# Side-chain replacements in a minibinder against a MarR family regulator

A tryptophan, the only one in the target sequence, lay within a largely helical site that mixed nonpolar and charged side chains. The target was a MarR family transcriptional regulator from Bacillales, possibly a single domain of it, and the binder was an 83-residue miniprotein. All structures and binding changes described here were computed, not measured.

Target sequence: MDEVKTQDRENTMREIYSILEGGLQREMHKAEYKLVSEWVSGFNLEERATVLNMLKELTNKHIRID

Starting binder: MSEFEEEIKGYSPEARRKVRKTRRFIRFLFRAYKKDGMSERSFRLFLDIIEEVGKFLLVRRGVSDKEADRVIRRLIREVRAEQ

The two are predicted to dock like this:
Amino acid sequence: MDEVKTQDRENTMREIYSILEGGLQREMHKAEYKLVSEWVSGFNLEERATVLNMLKELTNKHIRID
Amino acid sequence: MSEFEEEIKGYSPEARRKVRKTRRFIRFLFRAYKKDGMSERSFRLFLDIIEEVGKFLLVRRGVSDKEADRVIRRLIREVRAEQ
């Protein structure tokens, strides 16, 4: 596996976790990290990018409303 | 066998797998909300995420927009009733 692709995947996962923790307003539990990781790990690269954008929009929507 | 289970038997193995994983994630969210004190705001955020992402994943696996919406909303209702 290309080192750049591995790093890009890890950076994408960190961004997803960060967005979710922002919405939760707390750190995620270990079980939560595992479940999100398992759910997202089945996404291909394109799906991860799309999901990341969806998360950003939904998080911004919820922050503004509250 | 429920009508829902009959309906998804025609989905591809990949689409059925996404339905099962999404159901597990929904169960996790309800438990986190009820047992771990997840805020109502956070719970609503994750439900919105499931609706959008779950539909997206199913549509990419050949499920129509209407059917994907129906399936995801059905999963949420079923898990809510389990609680």
């Amino acid at each position: 596996m290309d080192e750049v692709k591995t790093q890009d995947r890890e950076n994408t996962m960190r961004e997803i976790y960060s967005i979710l923790e922002g919405g939760l307003q707390r750190e995620m539990h270990k079980a939560e990290y595992k479940l999100v990781s398992e759910w997202v790990s089945g996404f291909n690269l394109e799906e991860r990018a799309t999901v990341l954008n969806m998360l950003k929009e939904l998080t911004n929507k919820h922050i503004r409303i509250d | 066998m429920s009508e829902f289970e009959e309906e998804i038997k025609g989905y591809s193995p990949e689409a059925r797998r996404k339905v099962r994983k999404t159901r597990r994630f929904i169960r996790f969210l309800f438990r986190a909300y009820k047992k771990d004190g997840m805020s109502e705001r956070s719970f609503r955020l994750f439900l919105d995420i499931i609706e959008e992402v779950g539909k997206f994943l199913l549509v990419r696996r050949g499920v129509s927009d209407k059917e994907a919406d129906r399936v995801i909303r059905r999963l949420i209702r079923e898990v809510r009733a389990e609680q």

Each round modified the baseline, meaning the best design up to that point. All replacements were in the binder.

## Helix 3 and the preceding loop

Round 1 changed K to N at position 21, M to I at position 38 and L to F at position 45, and the binder was predicted to grip the target better. The starting design could not be placed reliably on the target. Now F45, in helix 3, lay against target L20, G23, L24 and T59, and loop residue I38 met target E32, while N21 in helix 2 had no consistent partner. A flat ring plausibly suited the space above a glycine, although no replacement was isolated. All three were kept.

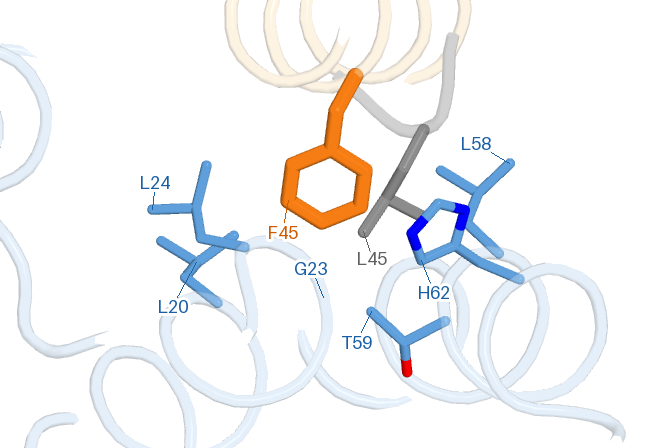
L to F at position 45 beside target L20, G23, L24 and T59, with the old side chain gray, the new one orange and target residues blue. The close-ups each come from a single predicted structure, whose polar contacts are dashed; the text follows the consensus of the predictions, so the two can differ.

In round 2, F to R at position 56 gave predicted binding superior to the baseline and was retained. The helix 3 phenylalanine had covered target T50, V51 and M54. Arginine kept M54 and formed a salt bridge with target E57, a sensible arrangement where nonpolar surface borders an acid. Binder L57 also gained target V51 and M54, and binder R60 reached T50.

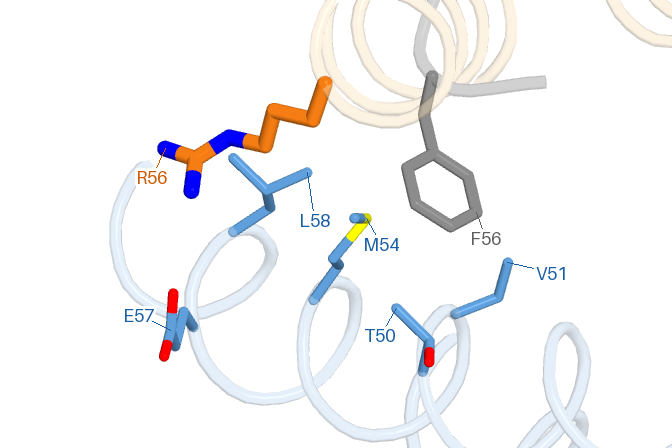
F to R at position 56, with target T50, V51, M54 and E57.

## The paired faces of helices 2 and 3

The round 3 variant, with K to R at position 18, N to T at position 21 and R to W at position 56, was modelled as a compromised binder and dropped. In helix 2, position 18 exchanged a salt bridge with target E47 for a hydrogen bond to the backbone of target W39. Position 21 exchanged a bond it had acquired to the target G42 backbone for contact with W39. W56 covered target E47, T50, V51 and M54 but could not pair with E57. Losing the salt bridges may have mattered, though the binder also shifted.

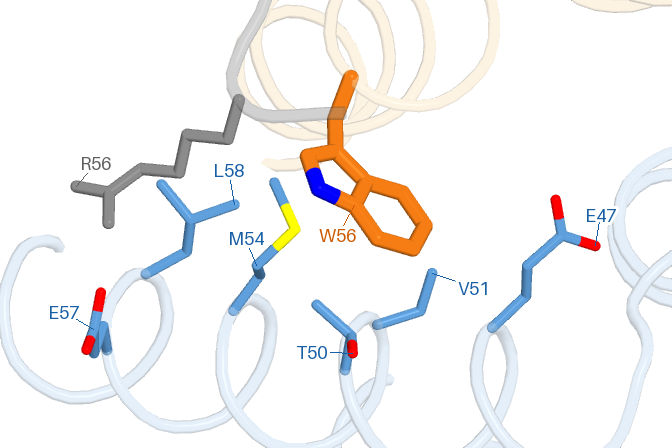
R to W at position 56, with target E47, T50, V51, M54 and E57.

With L to G at position 29, F to L at position 45 and V to T at position 53, the round 4 binder was expected to bind far less tightly and was discarded. L29 had rested on target L35, F45 on the patch around target G23, and V53 on target W39, V51 and M54. No dependable binding mode remained. Each replacement removed nonpolar surface, and glycine can also destabilize a helix, so any could have contributed.

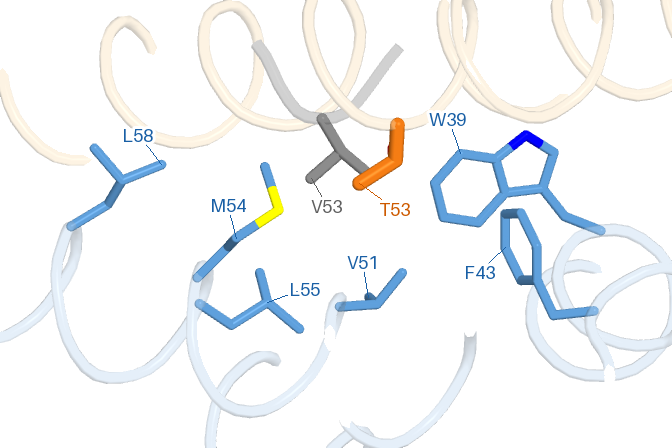
V to T at position 53, with target W39, V51 and M54.

Round 5 tested L to V at position 29 and V to I at position 53, and predicted binding was judged equivalent, leaving the baseline unchanged. V29 still met target L35, and I53 added target L55 and L58. However, binder N21 lost its bond to target G42, and binder I49 lost target W39, so gains and losses may have cancelled.

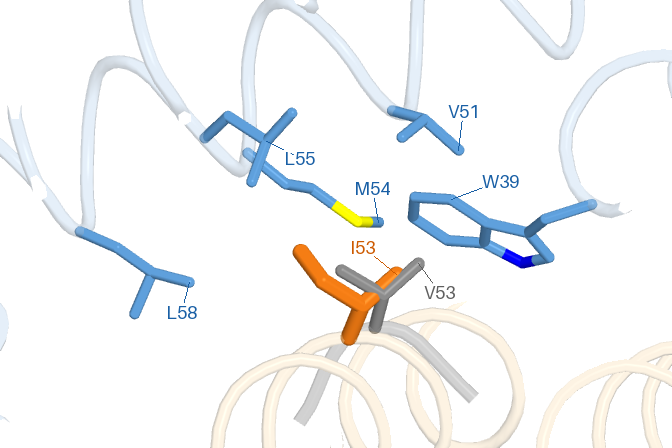
V to I at position 53, with target W39, V51, M54, L55 and L58.

In round 6, L to W at position 29 and D to T at position 48 seemed to hurt predicted binding and were not kept. The binder docked differently, with W29 on target L20 and L24 instead of L35. Position 48, in helix 3, had no stable partner in either form. The indole may have been too bulky for the space leucine had filled.

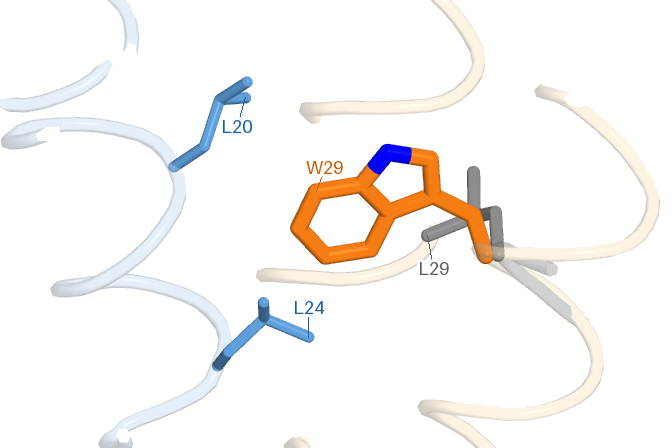
L to W at position 29 beside target L20 and L24, with the old binder laid onto the new pose.

With F to I at position 28, the round 7 binder was predicted to hold the target better and became the baseline. Both side chains, in helix 2, lay against target E38, so the local contact did not explain the gain. Neighbors may have settled more favorably: binder F25 moved from target L35 to F43 and binder I50 reached target W39, although contacts with target G42 and V51 were lost.

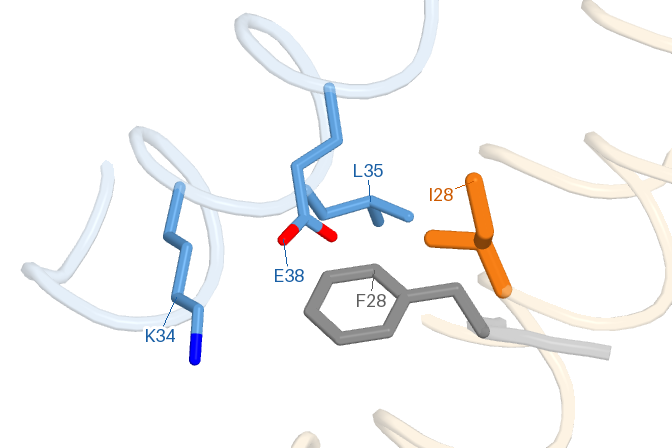
F to I at position 28, with target K34, L35 and E38.

## The nonpolar stripe of helix 3

Round 8 combined L to F at position 29 with L to F at position 57, and computed binding was far inferior to the baseline, which stood. L29 had contacted target L35, and L57 target F43 and M54, but the variant had no credible placement. As both positions stayed nonpolar, size or shape was the likelier difficulty.

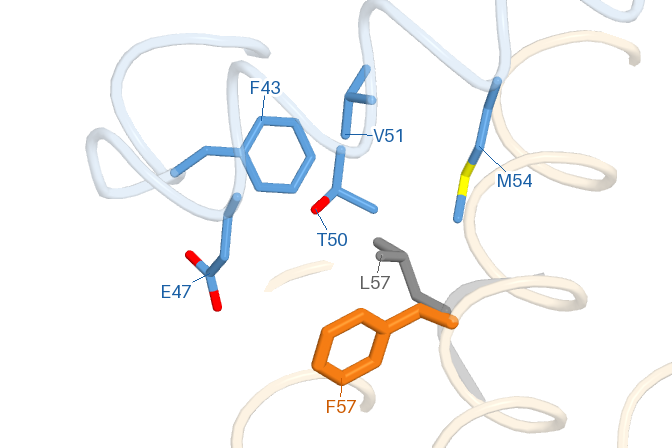
L to F at position 57 beside target F43, V51 and M54, with the variant laid onto the earlier design's pose.

The round 9 variant, L to A at position 57 alone, was modelled as a severely compromised binder and rejected. It too could not be positioned with confidence. Alanine was probably too short to replace leucine against target F43 and M54. Together with round 8, this suggested a need for a closely fitting, medium-sized side chain.

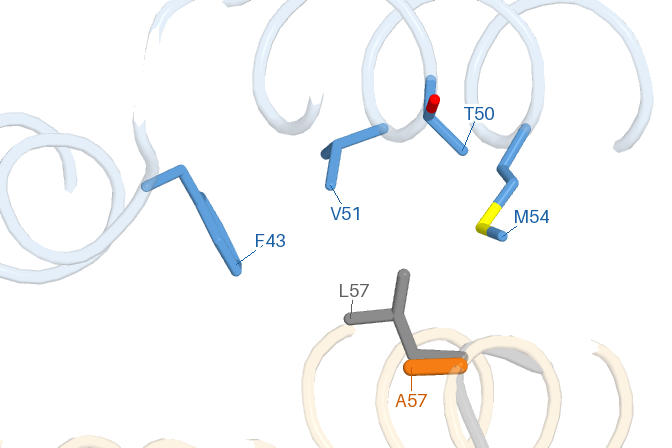
L to A at position 57 beside target F43, V51 and M54, with the variant laid onto the earlier design's pose.

With I to G at position 49 and L to F at position 57, the round 10 binder was expected to bind much less tightly and was set aside. I49 had spanned target L20, W39 and L55, and no reliable complex emerged for the variant. Glycine removed that side chain entirely, but F57 had also featured in round 8, so the cause remained unresolved.

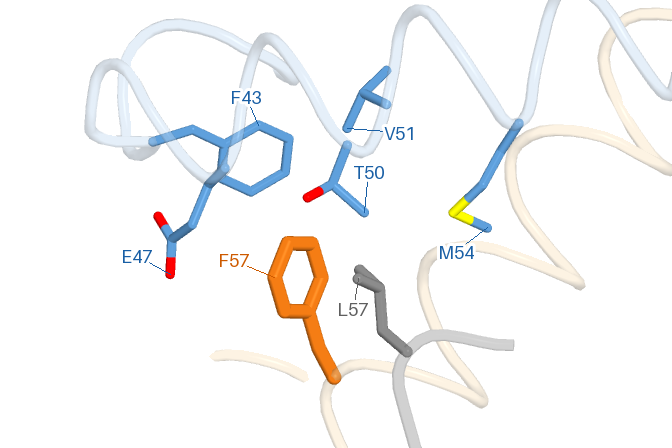
L to F at position 57, with target F43, E47, T50, V51 and M54.

Round 11 introduced F to Q at position 45, E to I at position 52 and R to A at position 60. Predicted binding was judged far worse, and none was kept. Q45 retained target L24 but left L20 and G23, bonding instead to the backbone of target I65 and D66. Position 52 stayed on target L58, while position 60 lost target T50. The new hydrogen bonds apparently did not repay the lost packing.

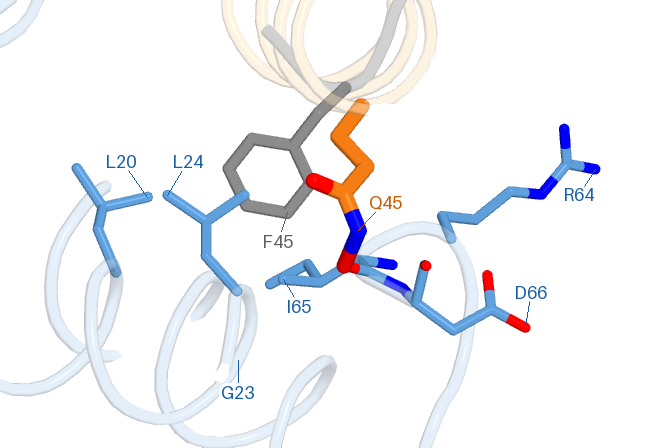
F to Q at position 45, with target L20, G23, L24, I65 and D66.

## The target's C-terminal tail

In round 12, S to D at position 39 and D to R at position 48 seemed to help predicted binding, and both were carried forward. Binder position 39, in the loop, had no regular partner before or after. R48, unlike the shorter aspartate, reached the target, bonding to the H62 backbone and lying against I63. Elsewhere, binder L57 regained target V51, and binder S42 lost a hydrogen bond to target E32. Arginine's reach may have helped, but so might an aspartate capping helix 3.

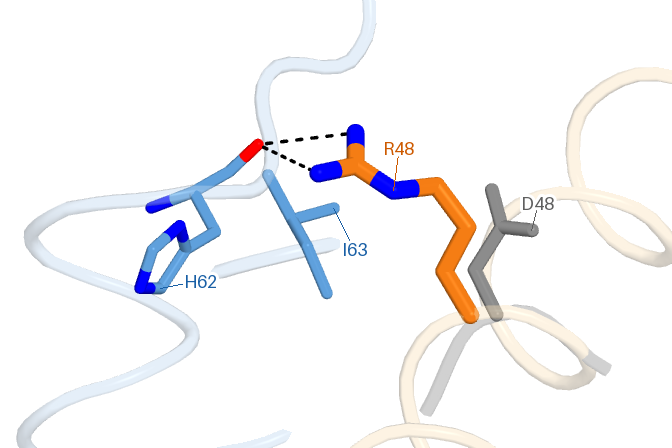
D to R at position 48, with target H62 and I63.

With R to D at position 41, the round 13 binder was predicted to grip the target worse, so arginine stayed. R41, early in helix 3, had leaned on target I65, whereas aspartate made no lasting contact. It was probably too short, and its charge may have been unwelcome near target D66.

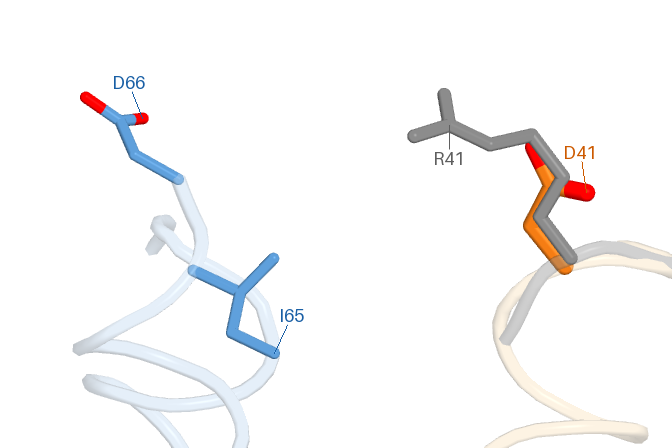
R to D at position 41, with target I65 and D66.

## Helix 2 beside the tryptophan

Round 14 paired F to A at position 25 with I to E at position 28, giving modelled binding superior to the baseline, and both were adopted. By then F25 lay on target W39 and I28 on target L35. The new residues kept those partners, although E28 sat near the like-charged target E38. Binder K18, N21 and R24 gained hydrogen bonds to the target backbone at G42, W39 and E38, respectively. Reduced bulk may have let helix 2 approach closely enough to outweigh the repulsion.

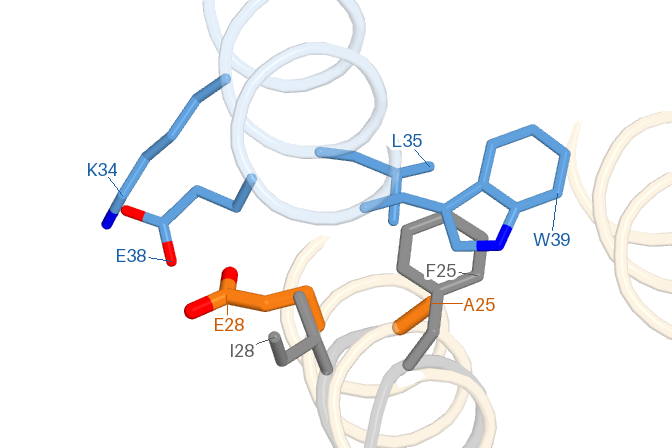
F to A at position 25 and I to E at position 28, with target K34, L35, E38 and W39.

## The binder loop and its flanks

The round 15 variant, with D to K at position 36 and F to L at position 45, behaved in the model as a greatly weakened binder and was dropped. Position 36, late in helix 2, lost target A31. F45 had touched target L20, G23, L24, T59 and I63, of which leucine kept only L24. This again suggested a need for the ring, although K36 could have shared responsibility.

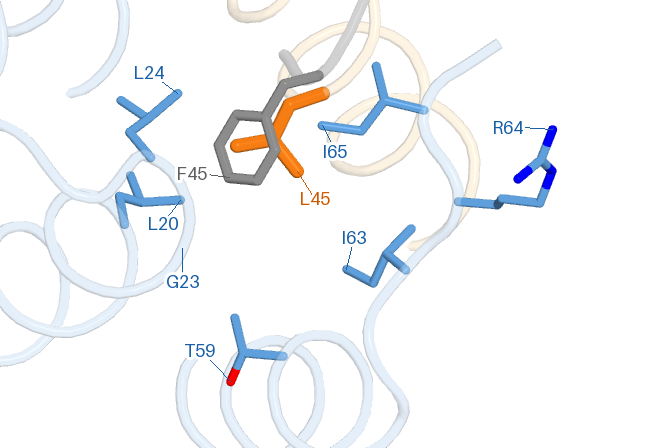
F to L at position 45, with target L20, G23, L24, T59 and I63.

With F to N at position 45 and V to A at position 53, the round 16 binder was expected to bind far less tightly and was not retained. N45 merely grazed target L24, and A53 kept target W39 and M54 but lost V51. Both smaller side chains probably left nonpolar target surface poorly covered.

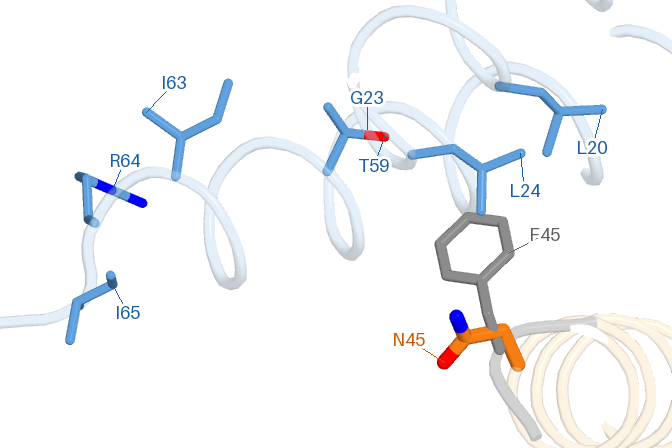
F to N at position 45, with target L20, G23, L24, T59 and I63.

Round 17 changed I to F at position 38, and computed binding was judged far worse, so isoleucine remained. The ring kept target E32 and added H29, but binder D36 lost target A31, R24 its hydrogen bond to target E38, and R56 its salt bridge with target E57. Extra bulk in the loop may have disturbed the seating of both helices.

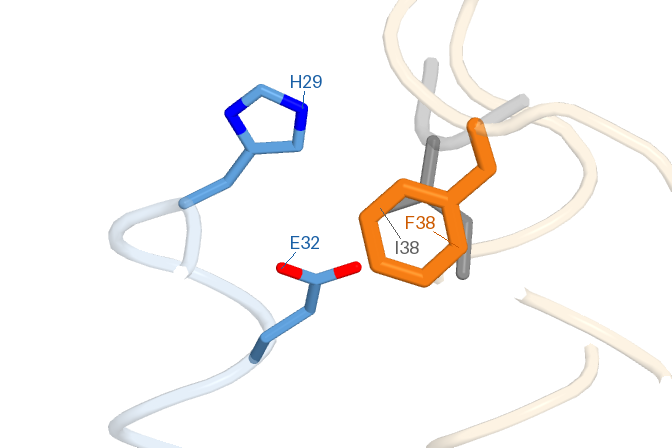
I to F at position 38, with target H29 and E32.

## The whole interface

The best design came from round 14 and was predicted to bind far better than the start, through a confidently modelled interface. It differed from the start in carrying N21, A25, E28, I38, D39, F45, R48 and R56.

Final binder: MSEFEEEIKGYSPEARRKVRNTRRAIRELFRAYKKDGIDERSFRFFLRIIEEVGKRLLVRRGVSDKEADRVIRRLIREVRAEQ

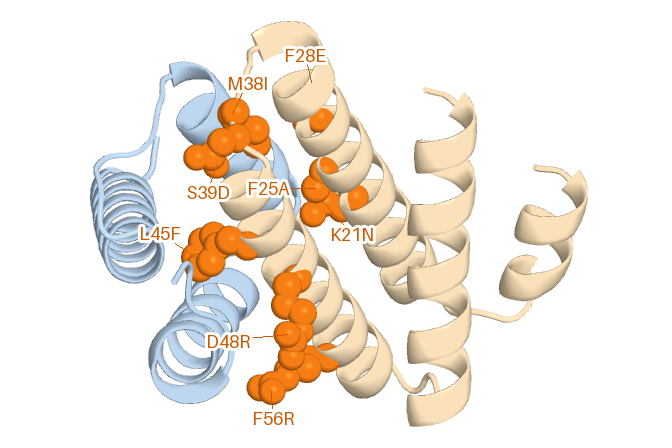
The final complex, with the target pale blue, the binder pale orange and side chains that differ from the start as orange spheres.

The predictions favored a nonpolar stripe on binder helix 3: an aromatic ring at position 45 over target L20, G23 and L24, branched aliphatic residues at 49, 50 and 53 around target W39, and leucine at 57 against target F43 and V51. Binder L29 and F46 extended this surface to target L35, with isoleucine preferred over phenylalanine at binder position 38.

At the edges, they favored long basic side chains, with K18 and R61 pairing with target E47, R56 pairing with target E57, and R41 and R48 lying along the target's tail. On helix 2, the preferred combination of A25 and E28 came with hydrogen bonds from polar neighbors to the target backbone.

Single replacements argued against alanine at binder position 57, phenylalanine at 38 and aspartate at 41. Combined replacements argued, less directly, against smaller or polar residues at 45 and 53, glycine at 29 or 49, and aromatic bulk at 29 or 57. Overall, the predictions favored closely fitted nonpolar side chains with a polar rim over simply adding bulk.